# Fitting a nanobody to a glycolipid transfer protein domain

The surface this nanobody covers is mostly helical, with greasy side chains, a cluster of charges and a short loop. It belongs to a glycolipid transfer protein domain-containing protein from Neoptera, a group of winged insects. Every structure and binding outcome here is a computational prediction, not a measurement.

Target sequence: MGSIFSFVASDLKDKIGILEELQKADSTGNFSTFKKMVNYERDNGLLNKQGYVSGSRTLLRLHRGLDFIRLFLKQIEELKAEEKTVKACQDAYNCTLAKYHGWLIRKSAVLAMHALPTREALLIKVCGSHEEIERGVQVLPKMLEVTAEAYKRTDDLYTTCDLHGLP

Starting nanobody: QVQLVESGGGLVQAGGSLRLSCAASGFTYNLYVLAWYRQAPGKEREWVAAIYQVGDATRYADSVKGRFTISRDNAKNTVYLQMNSLKPEDTAVYYCNVSAAGLFDEPYNYWGQGTQVTVSA

Numbering runs sequentially along each chain, without an antibody scheme. All mutations are in the nanobody, whose binding loops are CDR1, CDR2 and CDR3. Each mutant is built on and compared with the baseline, the best design so far.

## 1. Positions 30, 52, 102 and 104

What happens with Asn30 to Thr in CDR1, Tyr52 to Asn in CDR2, and Gly102 to Lys and Phe104 to Leu in CDR3?

Result: Predicted affinity decreases sharply. Lys102 gains a salt bridge to the target's Asp14, but Thr30 only grazes target Phe7. Asn52 gives up packing against target Lys107, Ser108 and Leu111, and Leu104 against Val8, Leu12 and Arg61. Losing the aromatic rings may outweigh the new charge pair, though no mutation is tested alone.

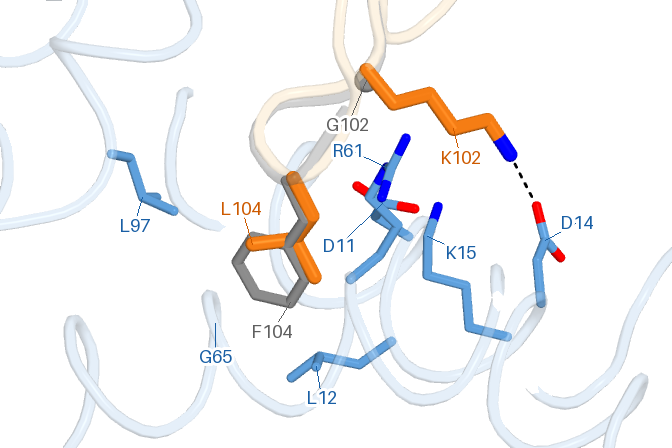
Phe104 to Leu and Gly102 to Lys near target Asp11, Asp14 and Leu97, with old side chains gray, new ones orange and target residues blue. Only one of the repeated predictions is pictured each time, with dashes for its possible hydrogen bonds; the description keeps to bonds found in a majority of the models.

## 2. Position 103

How does Leu103 to Val in CDR3 fare?

Result: Predicted affinity decreases. Leucine packs against the target's Ile4, Tyr93 and Leu97. Valine keeps Ile4 and the backbone hydrogen bonds, but trades the others for Phe7 and Val8. It is probably too short to fill this hydrophobic site.

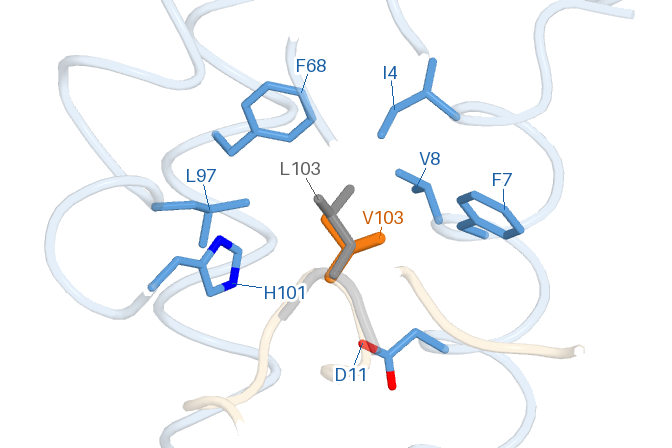
Leu103 to Val among target Ile4, Phe7, Val8 and Leu97.

## 3. Position 103

What about Leu103 to Lys?

Result: There is a large decrease in predicted affinity. The mutant has no reliable binding pose. A plausible cause is the cost of burying a charge where leucine meets the target's Ile4 and Leu97.

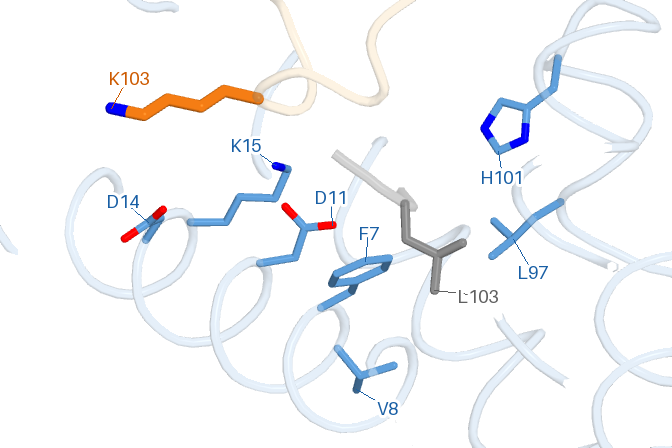
Leu103 to Lys, overlaid on the baseline pose, near target Phe7, Val8 and Leu97.

## 4. Position 31

What does Leu31 to Thr do in CDR1?

Result: Predicted affinity decreases steeply. Leucine lies against the target's Phe7, Ile105 and Ala109; threonine keeps only Ala109 and adds Ser108. The binder's Gln53 also loses its hydrogen bond to that serine. A small polar side chain seems a poor cover for this greasy patch.

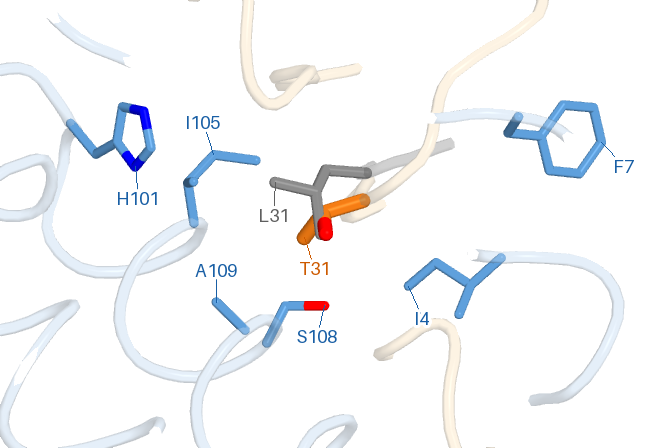
Leu31 to Thr beside target Phe7, Ile105, Ser108 and Ala109.

## 5. Positions 31, 33, 54 and 105

What comes of Leu31 to Met and Val33 to Trp in CDR1, Val54 to Tyr in CDR2, and Asp105 to Tyr in CDR3?

Result: The mutant shows a large decrease in predicted affinity, and its placement is uncertain. In the baseline, Val33 sits against target Leu104 and Ile105, Val54 against Leu111 and Ala112, and Asp105 pairs with Lys15. Crowding or the lost charge could be responsible.

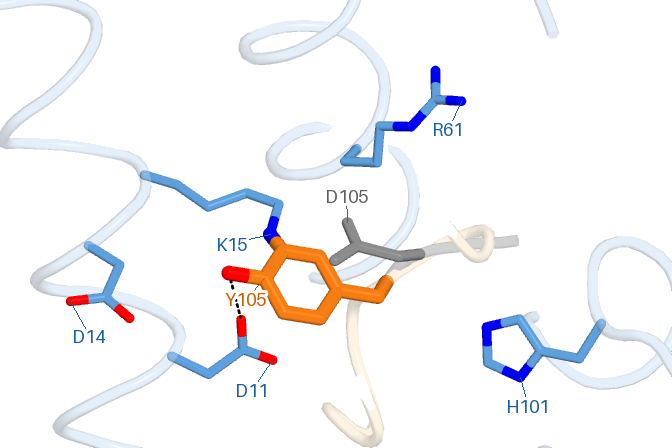
Asp105 to Tyr near target Asp11, Lys15 and Arg61.

## 6. Positions 53 and 54

How does CDR2 respond to Gln53 to Asn with Val54 to Met?

Result: Predicted affinity decreases greatly, and no dependable pose emerges. Asparagine may be too short for glutamine's hydrogen bond to target Ser108, or methionine too long for valine's place against target Leu111 and Ala112.

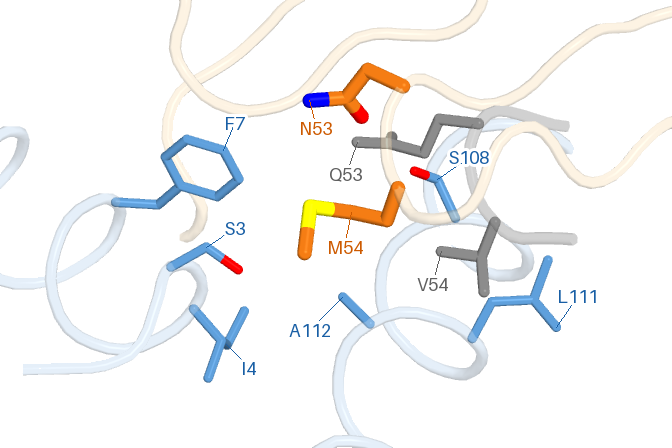
Val54 to Met and Gln53 to Asn near target Ser108, Leu111 and Ala112.

## 7. Positions 101 and 106

What follows from Ala101 to Ser and Glu106 to Tyr in CDR3?

Result: Predicted affinity increases, and both mutations join the baseline. Tyr106 replaces glutamate's salt bridge to target Arg64 with a hydrogen bond and adds packing against target Tyr100 and Pro167. Ser101 brushes target His101 and Ile105, where alanine has no steady contact. The binder's Asp105 also gains a salt bridge to target Arg61. Broader coverage may help, but the credit cannot be divided.

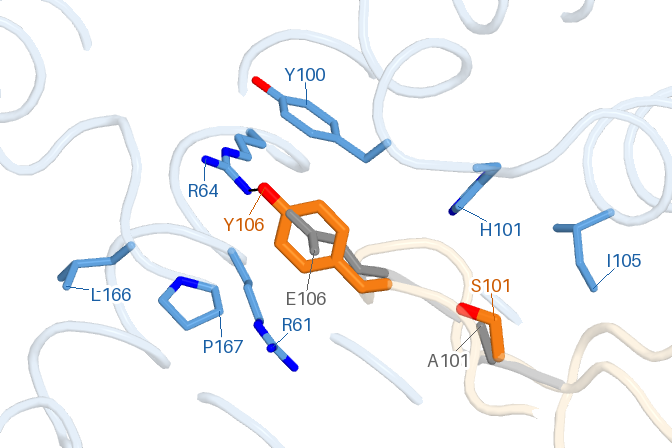
Glu106 to Tyr and Ala101 to Ser near target Arg64, Tyr100, His101 and Pro167.

## 8. Position 31

What is the effect of Leu31 to Tyr in CDR1?

Result: A steep decrease in predicted affinity follows, with no trustworthy pose. The space between the target's Phe7, Ile105 and Ala109 may be too tight for a ring with a polar tip.

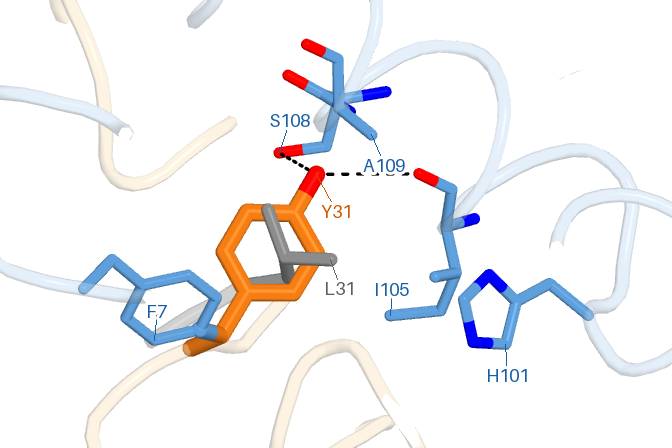
Leu31 to Tyr near target Phe7, Ile105 and Ala109.

## 9. Position 107

What does Pro107 to Ser do in CDR3?

Result: Predicted affinity increases, so Ser107 enters the baseline. Serine keeps proline's packing against target His101 and Ile105 and adds hydrogen bonds to the backbone of target Tyr100 and Gly102. Unlike proline, it has a backbone NH and a hydroxyl to offer, which likely explains the gain.

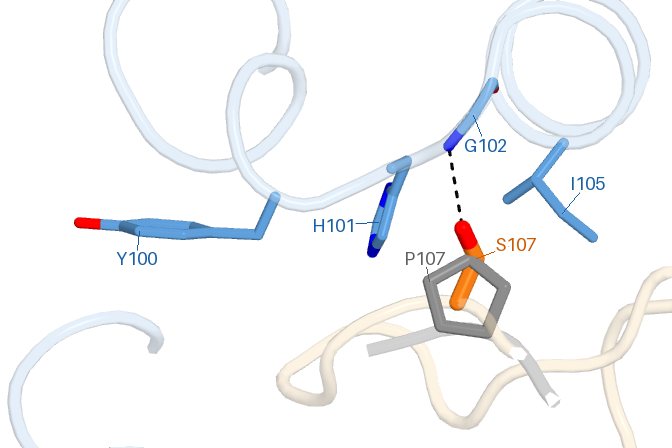
Pro107 to Ser beside target Tyr100, His101 and Gly102.

## 10. Positions 30, 52, 102 and 106

What happens with Asn30 to Arg in CDR1, Tyr52 to Phe in CDR2, and Gly102 to Asp and Tyr106 to Pro in CDR3?

Result: The set increases predicted affinity and becomes the baseline. Arg30 keeps asparagine's contacts with target Phe7 and Ser10 and adds salt bridges to Asp11 and Asp14. Phe52 preserves tyrosine's packing, while Asp102, like glycine, makes only glancing contact. Pro106 retains just target Pro167, and the binder's Tyr108 gains a hydrogen bond to target Arg61. Arginine suits the acidic patch, but its contribution is not isolated.

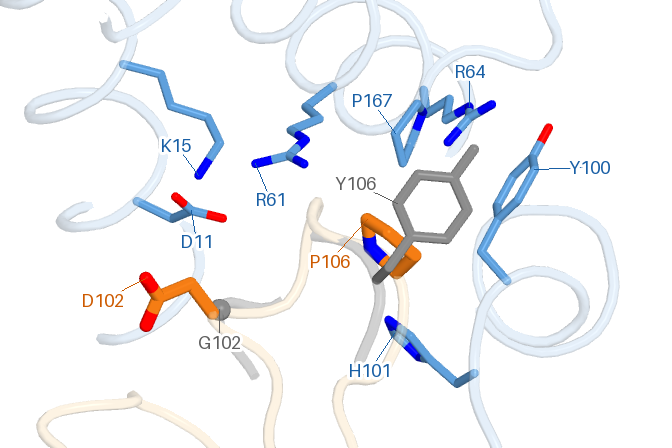
Tyr106 to Pro and Gly102 to Asp near target Asp11, Lys15, Arg64 and Pro167.

## 11. Positions 31, 32, 52 and 100

How do Leu31 to Ile and Tyr32 to Phe in CDR1, Phe52 to Asn in CDR2, and Ala100 to Gly in CDR3 combine?

Result: Together they decrease predicted affinity. Asn52 loses the ring's packing along target Leu104, Lys107, Ser108 and Leu111, and the binder's Val54 comes away from Leu111 and Ala112. Ile31 drops target Ala109, while positions 32 and 100 stay marginal. The missing ring is the likeliest cause.

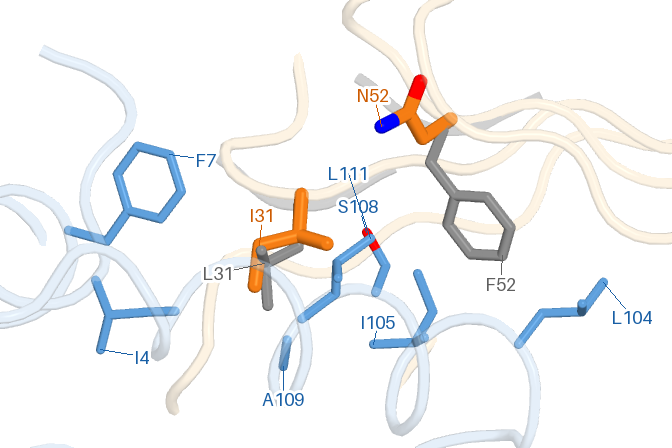
Leu31 to Ile and Phe52 to Asn near target Phe7, Leu104, Ser108 and Leu111.

## 12. Positions 30, 31, 35 and 102

What about Arg30 to Gln, Leu31 to Met and Ala35 to Ile in CDR1, with Asp102 to Met in CDR3?

Result: Predicted affinity decreases heavily. The nanobody shifts, and positions 30 and 31 lose all steady contact, including the salt bridges to target Asp11 and Asp14. Met102 only skims the surface. Ile35 packs against target Ser108 and Leu111, whereas alanine grazes Leu104, so its bulk may contribute to the shift.

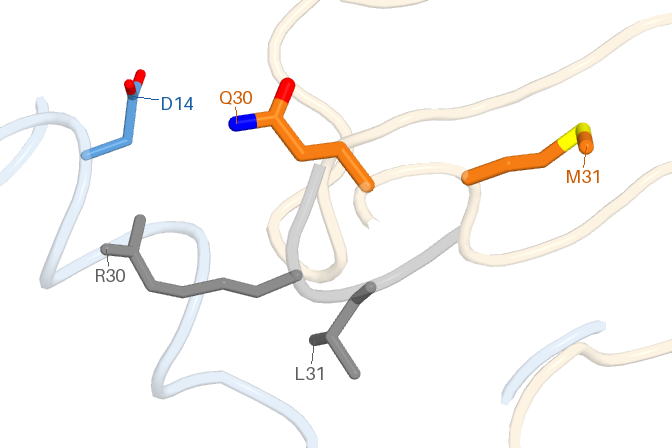
Arg30 to Gln and Leu31 to Met with target Asp14, the old binder overlaid on the new pose.

## 13. Positions 101 and 107

What do Ser101 to Ile and Ser107 to Arg do in CDR3?

Result: The decrease in predicted affinity is large, and the pose is unresolved. In the baseline, Ser101 hydrogen-bonds to target His101, and Ser107 to the backbone on either side of it. Bigger side chains may not fit so close to this loop.

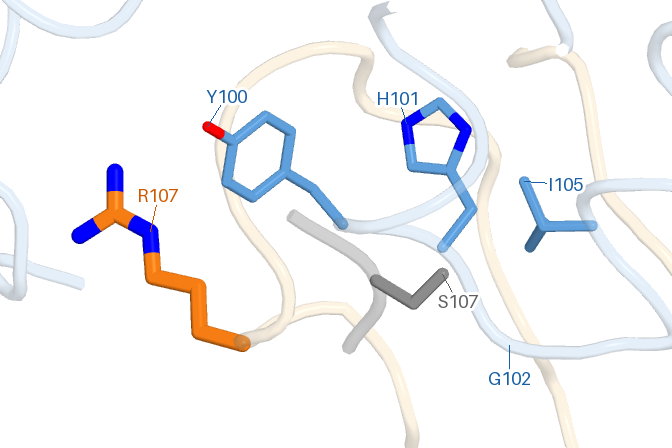
Ser107 to Arg, overlaid on the baseline pose, near target Tyr100, His101 and Gly102.

## 14. Position 31

How does Leu31 to Ile fare alone?

Result: Predicted affinity is essentially unchanged, and the baseline keeps leucine. Isoleucine loses target Ala109 but holds Phe7 and Ile105. A branched hydrophobic side chain of this size appears sufficient, which points to the other mutations in mutant 11 as the cause of its decline.

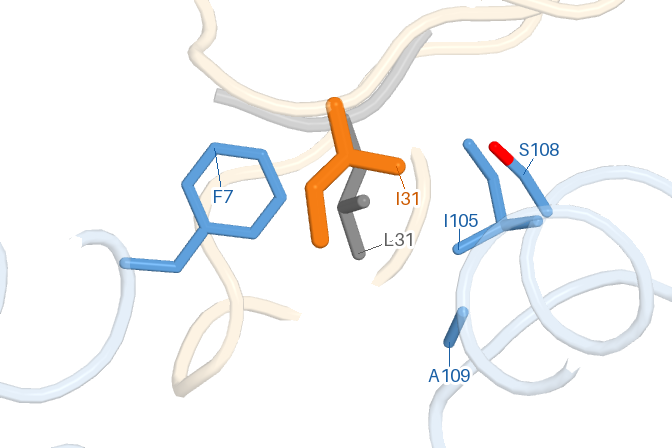
Leu31 to Ile beside target Phe7, Ile105 and Ala109.

## 15. Position 32

What does Tyr32 to Ile do in CDR1?

Result: Predicted affinity holds about level, so Tyr32 stays. Tyrosine only brushes target Ile105 and Ser108, and isoleucine only Ser108. Some CDR3 contacts rearrange, but this ring seems to contribute little.

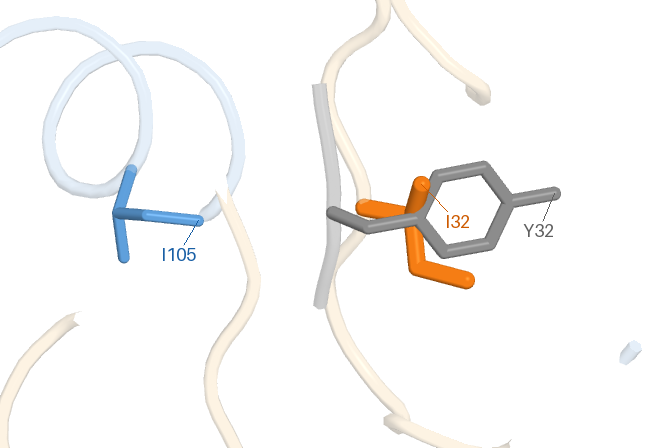
Tyr32 to Ile near target Ile105.

## 16. Positions 52, 97, 101 and 105

What comes of Phe52 to Ile in CDR2, with Asn97 to Leu, Ser101 to Lys and Asp105 to Tyr in CDR3?

Result: Predicted affinity decreases markedly. No convincing pose is found. The mutations remove the ring against target Leu104 and Leu111, the serine bonded to His101, and the aspartate paired with Lys15 and Arg61. Any of these could matter, as could replacing Asn97, which only grazes target Leu104.

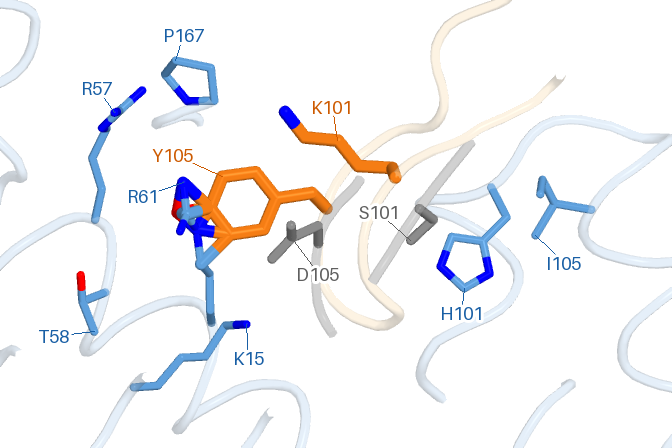
Asp105 to Tyr and Ser101 to Lys near target Lys15, Arg61 and His101.

## 17. Positions 30, 99, 102 and 108

What happens with Arg30 to Asn in CDR1, and Ser99 to Ala, Asp102 to Asn and Tyr108 to Glu in CDR3?

Result: Predicted affinity stays about the same, and the baseline stands. Asn30 keeps target Phe7 but loses the salt bridges, and Glu108 loses tyrosine's hydrogen bond to target Arg61. Ala99 still packs against target Ile105, and Asn102 remains peripheral. The binder's Leu103 regains a backbone hydrogen bond to target Asp11, which may compensate, but the contacts do not fully explain the tie.

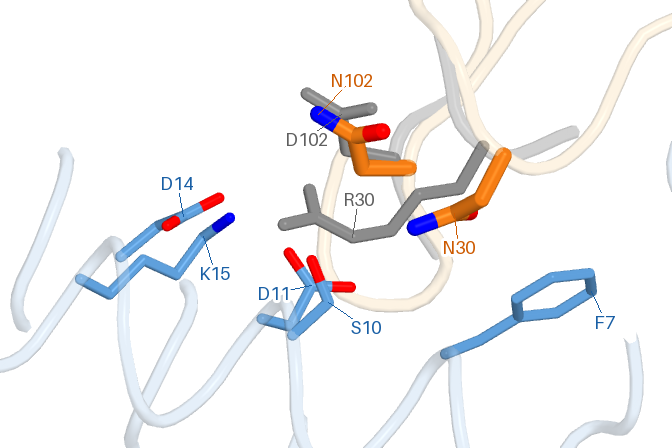
Arg30 to Asn and Asp102 to Asn near target Phe7, Asp11 and Asp14.

## What this target wants

The best design is mutant 10, with far higher predicted affinity than the start and a confidently modelled interface. It carries Asn30 to Arg, Tyr52 to Phe, Ala101 to Ser, Gly102 to Asp, Glu106 to Pro and Pro107 to Ser.

Final nanobody: QVQLVESGGGLVQAGGSLRLSCAASGFTYRLYVLAWYRQAPGKEREWVAAIFQVGDATRYADSVKGRFTISRDNAKNTVYLQMNSLKPEDTAVYYCNVSASDLFDPSYNYWGQGTQVTVSA

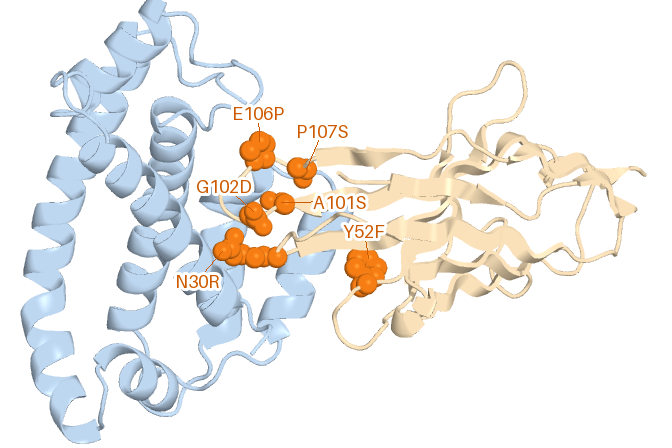
The final complex, with the target pale blue, the nanobody pale orange and side chains that differ from the start as orange spheres.

The predictions favor well-fitted hydrophobic side chains: leucine or isoleucine at binder position 31 against target Phe7 and Ile105, and leucine at 103 against Ile4 and Leu97. Though tested only in combinations, aromatic rings look preferable at binder position 52, along target Leu104 and Leu111, and at 104, near Leu12 and Leu97. So do the compact valines at binder positions 33 and 54.

Among polar residues, they favor serine at binder position 107 for bonding to the target's loop backbone and, less certainly, serine at 101 beside target His101 and aspartate at 105 facing Lys15 and Arg61. The binder's Arg30 complements target Asp11 and Asp14 but appears replaceable, as does Tyr32.

The predictions argue against charge or shortening at binder position 103, threonine or tyrosine at 31 and, more tentatively, losing the ring at 52 or adding bulk at 101 and 107.